Mutating a nanobody against a YhzD-like protein

The target, a YhzD-like protein from Laceyella (possibly one domain of it): MYHMTVYSENGEVLIDQAVEAATDAAAKQEAHRLLQEKGYETKPHRVFHRTGRLVMFKPHQFDTKTSKATI

The starting binder, a 122-residue nanobody: QVQLQESGGGLVQAGGSLRLSCAVSGSISSIASTGWYRQAPGKQREFVASIFMDGFLRYRDSVKGRFTISRDNAKNTVYLQMNSLKPEDTAVYYCNAEEIDLRSGSGEYEYWGQGTQVTVSS

Backbone model:
Amino acid sequence: MYHMTVYSENGEVLIDQAVEAATDAAAKQEAHRLLQEKGYETKPHRVFHRTGRLVMFKPHQFDTKTSKATI
Amino acid sequence: QVQLQESGGGLVQAGGSLRLSCAVSGSISSIASTGWYRQAPGKQREFVASIFMDGFLRYRDSVKGRFTISRDNAKNTVYLQMNSLKPEDTAVYYCNAEEIDLRSGSGEYEYWGQGTQVTVSS
Repeated sequence: MYHMTVYSENGEVLIDQAVEAATDAAAKQEAHRLLQEKGYETKPHRVFHRTGRLVMFKPHQFDTKTSKATI
Repeated sequence: QVQLQESGGGLVQAGGSLRLSCAVSGSISSIASTGWYRQAPGKQREFVASIFMDGFLRYRDSVKGRFTISRDNAKNTVYLQMNSLKPEDTAVYYCNAEEIDLRSGSGEYEYWGQGTQVTVSS
């Protein structure tokens, strides 16, 4: 069991749902499919295994010391 | 190529506090998160808290409001401030770092410290 969250650039939750998959590879594939379907590929997102293991990660990029937000 | 060194464990009375430290060294530029897991005897290792490179924080529900994770970037050190400790918090606490592929965002590897014992007496 995996869980996916996707955020808007200003921190709103756009997706917060379970991802049904047997493996990390299947979970990544399903997560990418959902991101593409919604047009959210560039938005911050995280996918976790139920044990807490991080499977996919795209950080927030707005207004940080290391990057400028692209609005 | 990442090393994790925990410290700060010990014996404390119920209701007391401890602060755990995890010093992170090596090739750290692709570390997406650093955090803590714990394992009590006869139980499975469980997630406690983590802090992400972009500042996002995660906590196990049972520790929210009692534990605080923080980071000192100048020292490459992550802290777990544990307040209002209970006997059920007794465990070995492990520092964990999660490496990603920076291009794809995929999880690549997990690093683990050796653990530090936390014992909460009643």

Numbering runs sequentially along each chain, rather than by an antibody convention. The site centers on the target's strand from V55 to K58, the loops at either end, and strand residues R46 and F48. Binder A32, F52, M53, D54 and I100 gather around target F57, while binder G105 and G107 pair with the strand backbone. Binder D54 also forms a salt bridge with target R46.

All structures and binding outcomes here are computed, not measured. Each mutant is built from and compared with the template, the best design so far.

1. If I100P with S106Y is tested, it should come out behind the template. In the template's CDR3, I100 rests against target F57 and S106 only grazes target K28 and V55. The mutant cannot be placed reliably. Proline may distort the loop, or tyrosine may crowd it. Both are dropped.

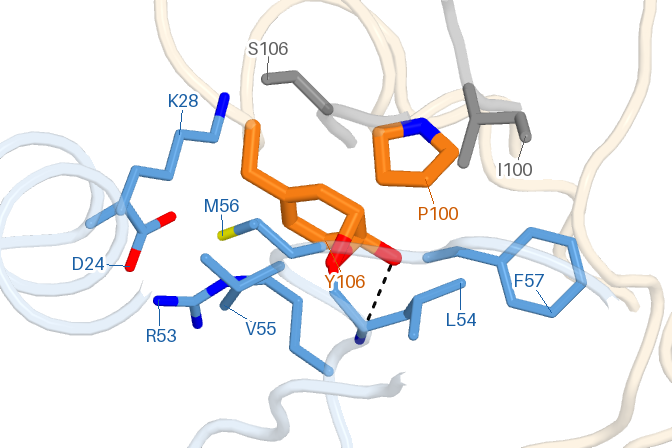
I100P and S106Y near target K28, V55 and F57, with old side chains gray, new ones orange and target residues blue. Each close-up shows one of several predicted models, with close polar atoms joined by dashes; the text follows the consensus of the predictions, so the two can differ.

2. Predicted binding verdict, E110Q in the binder: improved. This CDR3 position lies against target R53 both before and after. Removing a negative charge beside an arginine might seem costly, but the glutamate has no salt bridge to lose. The contacts leave the gain unexplained. Q110 joins the template.

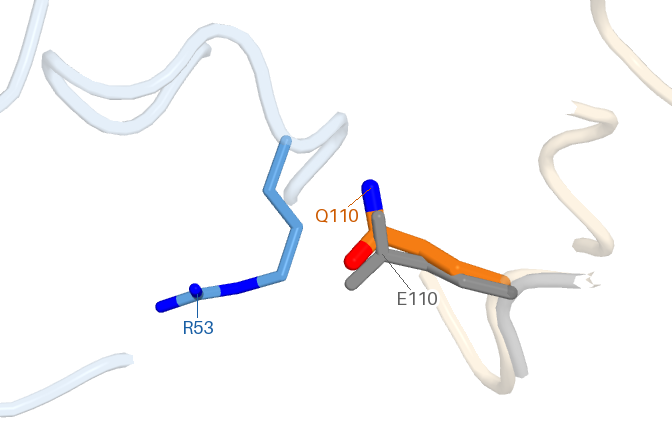
E110Q beside target R53.

3. The affinity of the G107Y, Q110W mutant is estimated to be far lower than the template's. Binder G107 shares a backbone hydrogen bond with target V55, and Q110 touches target R53. With both aromatic rings added, no dependable pose emerges. Either could be too bulky, and neither is kept.

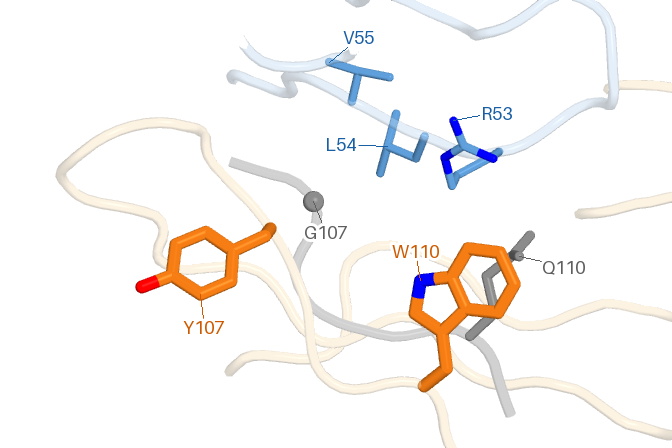
G107Y and Q110W with target R53, L54 and V55.

4. D54G with S106T should fall behind the template. Binder D54, in CDR2, bridges to target R46, touches P59 and hydrogen-bonds to the H60 backbone, while binder S106 now hydrogen-bonds to target K28. The mutant's placement is uncertain. Losing the carboxylate is a plausible cause, though threonine may contribute. The template stands.

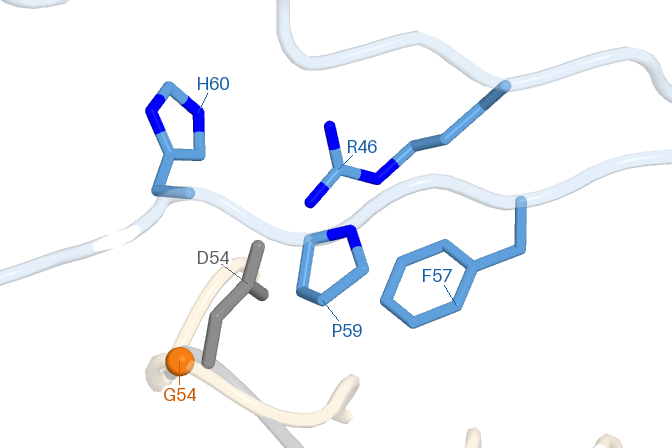
D54G, laid onto the template's pose, with target R46, F57, P59 and H60.

5. Predicted verdict for R58L with G105Y: worsened. Binder R58, in CDR2, leans on target F48, and binder G105 pairs with the backbone of target F57. The mutant has no trustworthy pose, so we cannot tell whether the leucine or the tyrosine is responsible. Both are discarded.

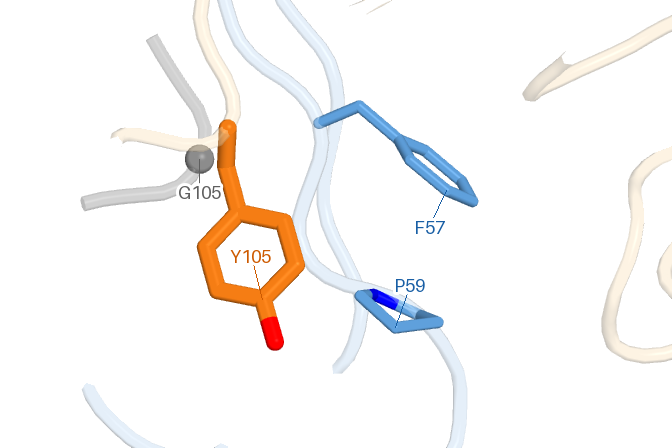
G105Y near target F57 and P59.

6. The I31T, E98Q mutant's affinity is estimated to be lower than the template's. Binder I31, in CDR1, has no lasting target contact, whereas E98, in CDR3, sits against target L54. The mutant's position is unresolved, and the old contacts do not explain the loss. Neither mutation is retained.

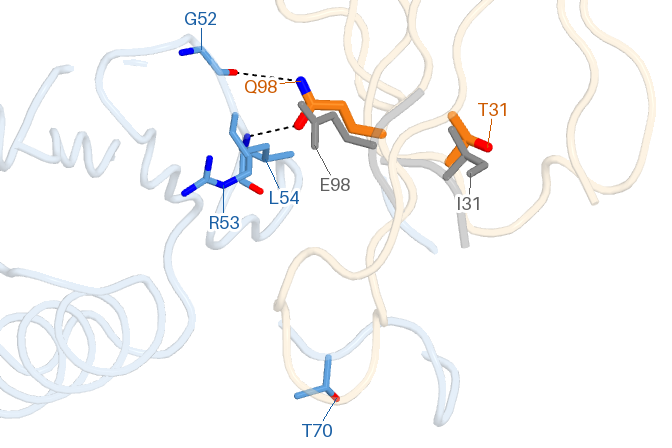
E98Q and I31T with target G52, R53, L54 and T70.

7. If I100V with G107A is tested, it should come out ahead of the template. The shorter V100 still reaches target F57. A107 keeps the backbone hydrogen bond to target V55 and adds nonpolar contact with it, as suits a methyl group beside a valine. In the binder's framework, Y37 gains a hydrogen bond to the target R53 backbone and F47 meets target G52. Both mutations carry forward, with the credit undivided.

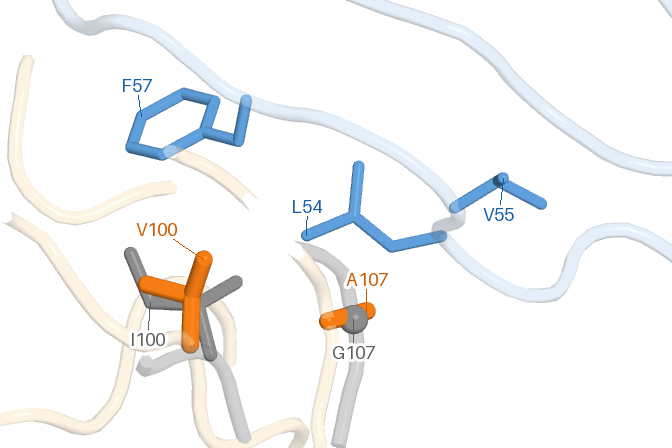
G107A and I100V with target L54, V55 and F57.

8. Predicted binding verdict, R58Y in the binder: greatly worsened. In this template, R58 touches target F48 and hydrogen-bonds to the target G52 backbone. The tyrosine mutant finds no reliable pose. A rigid ring may be unable to replace arginine's flexible reach in this particular arrangement. The template is unchanged.

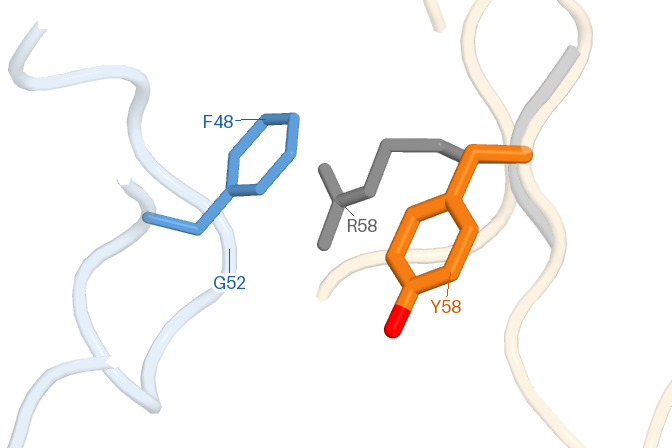
R58Y, laid onto the template's pose, with target F48 and G52.

9. The S106G mutant's estimated affinity is lower than the template's. Serine's hydrogen bond to K28, on a target helix, disappears, and glycine only brushes target V55. Binder E98 gains contact with target R53, apparently too little to compensate. The hydroxyl seems useful, so S106 stays.

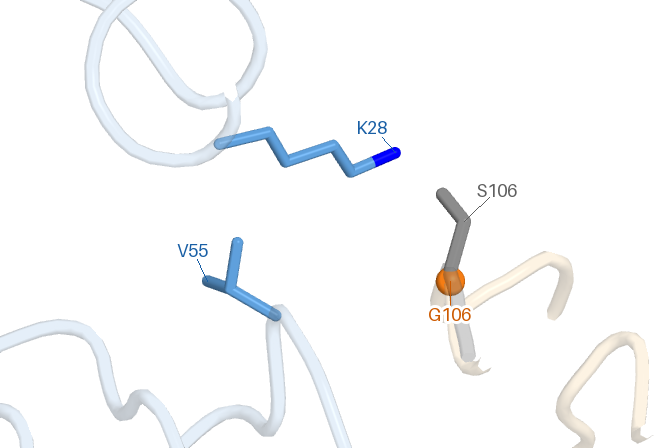
S106G with target K28 and V55.

10. If D54Y is tested, it should finish far behind the template. Aspartate supplies the salt bridge to target R46 and the hydrogen bond to the H60 backbone, while fitting against F57, P59 and H60. The mutant cannot be positioned with confidence. Tyrosine, like glycine earlier, lacks the charge, suggesting that this spot needs a compact acid. D54 stays.

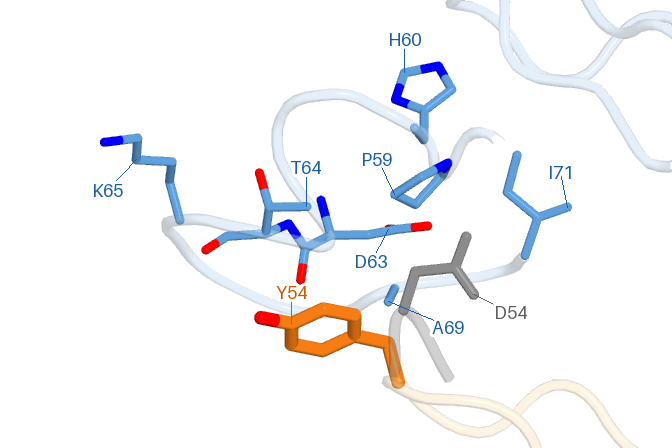
D54Y near target P59, H60, D63 and K65.

11. Predicted verdict for R58Y with G105N: improved. Binder Y58 contacts target F48 and hydrogen-bonds to target R46. N105 retains the backbone pairing with target F57, adds a hydrogen bond to that backbone, and nestles against F57 and K58. The pose shifts: binder F56 reaches target Y7 and H60, while the framework contacts gained in mutant 7 are lost. Since R58Y alone scores poorly in the same template, N105 probably enables an arrangement that suits tyrosine. Both are adopted.

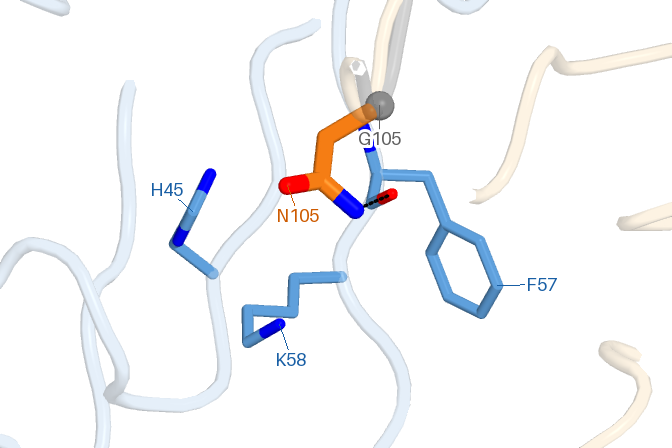
G105N with target H45, F57 and K58.

12. The L102Y mutant's affinity is estimated to be far below the template's. Binder L102, in CDR3, lies against target F57, and its replacement leaves no convincing pose. The larger, polar-tipped ring may fit poorly among the side chains already surrounding F57. L102 is kept.

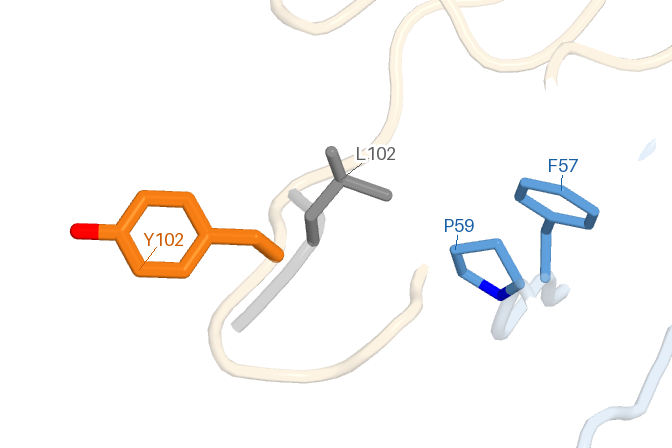
L102Y near target F57 and P59.

13. E98T with N105V should come out behind the template. Binder T98 still touches target L54 but loses glutamate's hydrogen bond to its backbone. V105 keeps the backbone pairing and the contact with target F57 and K58, but lacks asparagine's additional bond. Either polar loss could matter, despite binder F47 regaining target G52. Both mutations are dropped.

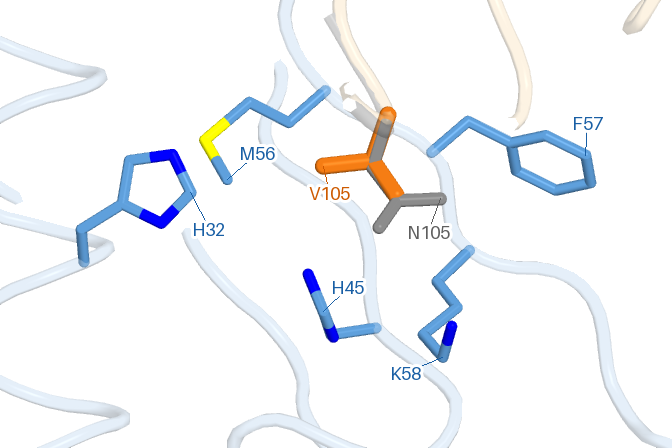
N105V with target H45, M56, F57 and K58.

14. Predicted binding verdict, A107G in the binder: much worse. The backbone hydrogen bond with target V55 survives, but the nonpolar contacts with target L54 and V55 vanish. This reversal isolates one half of mutant 7 and suggests that the methyl group fills a small hydrophobic space, perhaps also steadying the loop. A107 remains.

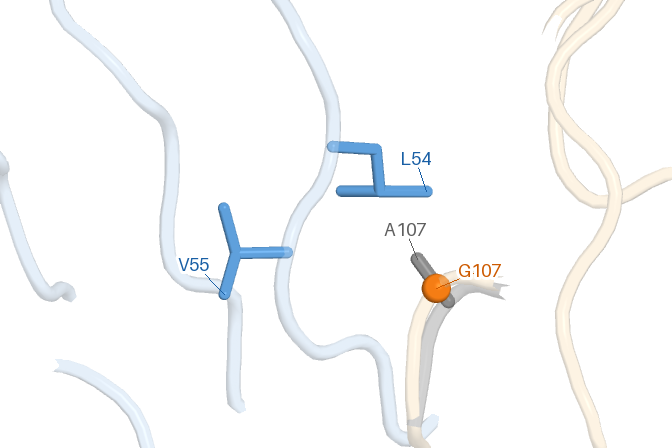
A107G with target L54 and V55.

15. The S106R mutant's estimated affinity is far lower than the template's. Serine hydrogen-bonds to target K28, whereas the arginine mutant has no dependable placement. A long, positive side chain beside lysine could bring both crowding and repulsion. Serine is retained.

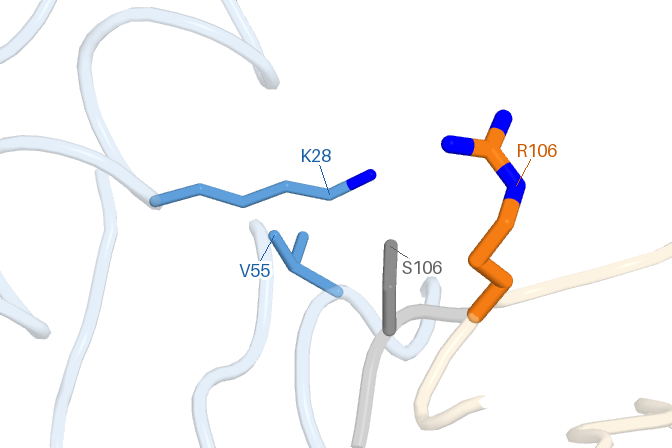
S106R, laid onto the template's pose, with target K28 and V55.

16. If A32H is tested, it should trail the template by a wide margin. Binder A32, in CDR1, touches target F57 with just a methyl group. The mutant's pose is uncertain, but an imidazole ring is plausibly too large and polar for that space. Alanine stays.

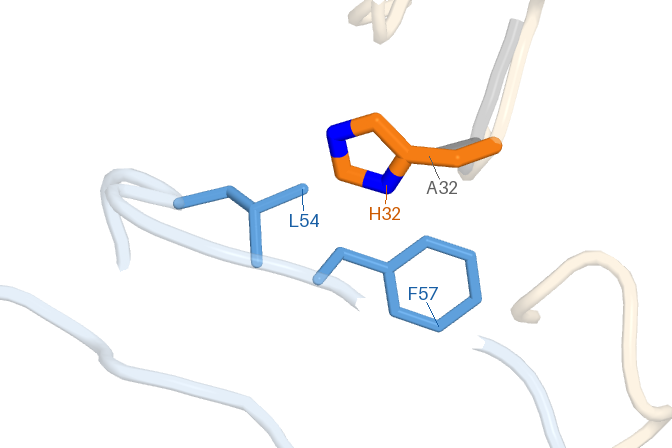
A32H, laid onto the template's pose, with target L54 and F57.

17. Predicted verdict for L102V: greatly worsened. Leucine reaches target F57, but valine holds no steady contact. Binder N105 also loses its additional bond to the F57 backbone and Q110 leaves target R53, although binder F47 meets target G52. With tyrosine also disfavored, leucine's length and shape seem to matter. It remains in place.

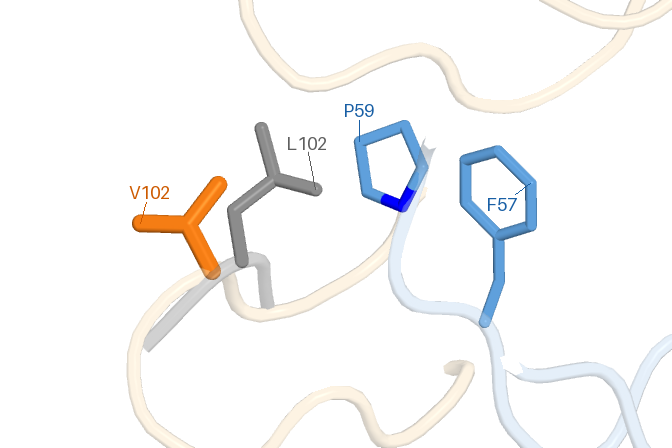
L102V near target F57 and P59.

18. The M53V, N105G mutant's affinity is estimated to be much lower than the template's. In CDR2, V53 keeps methionine's contact with target F57 but no longer reaches P59. G105 preserves only the backbone pairing, giving up the additional bond and the contact with target F57 and K58. The pose shifts, and either shortening may be responsible. Neither is kept.

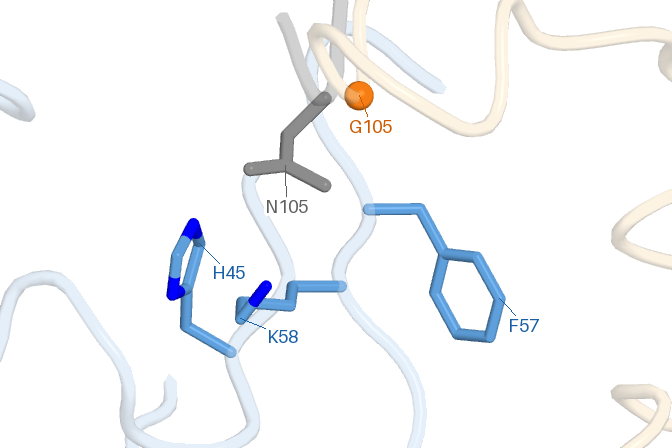
N105G with target H45, F57 and K58.

19. If F56S is tested, it should come out far ahead of the template. Binder F56, in CDR2, lies against target Y7, R46 and H60. Serine trades those contacts for a hydrogen bond to R46. Binder Y37 regains its bond to the target R53 backbone, and F47 returns to target G52. Removing the ring may let the framework settle closer while giving arginine a polar partner. S56 is adopted.

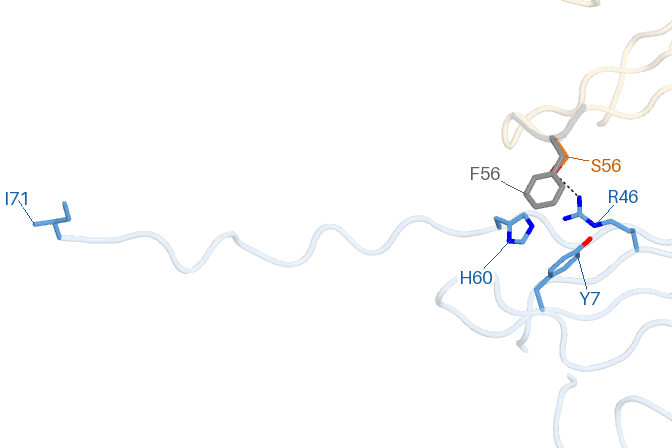
F56S with target Y7, R46, H60 and I71.

Mutant 19 is the best design overall, predicted to bind far better than the start and with a confidently modelled interface. It carries F56S, R58Y, I100V, G105N, G107A and E110Q.

Final sequence: QVQLQESGGGLVQAGGSLRLSCAVSGSISSIASTGWYRQAPGKQREFVASIFMDGSLYYRDSVKGRFTISRDNAKNTVYLQMNSLKPEDTAVYYCNAEEVDLRSNSAEYQYWGQGTQVTVSS

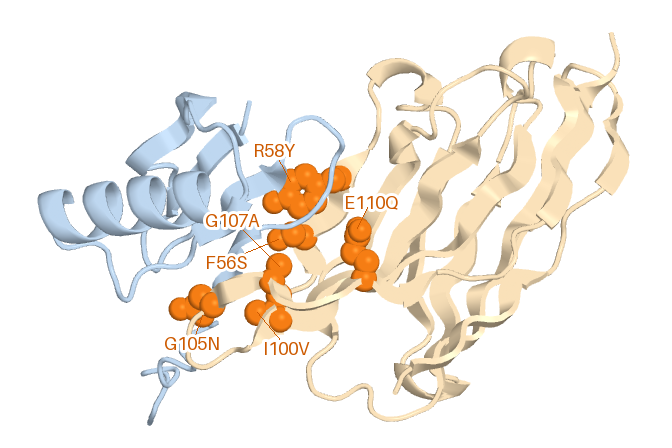
The final complex, with the target pale blue, the binder pale orange and side chains that differ from the start as orange spheres.

What does this target want from a binder? The predictions favor closely fitted nonpolar side chains around target F57, supplied by binder A32, F52, M53 and V100, with leucine at 102, which ends up against target P59. Along the target strand, they favor backbone pairing reinforced by asparagine at 105 and alanine at 107, with serine at 106 reaching target K28.

Target R46 is best served in these models by polar partners: the charge of binder D54 and the hydroxyls of S56 and Y58, the last favored only alongside N105. At the target's G52 to L54 loop, the favored design has backbone hydrogen bonds from binder Y37 and E98, and a neutral Q110 against target R53.

The predictions argue against a ring at binder 32, 54, 56 or 102, a long positive side chain at 106, and trimming away the contacts of 102, 106 or 107. Position 58 adds a caution: a mutation disfavored alone can be favored in company.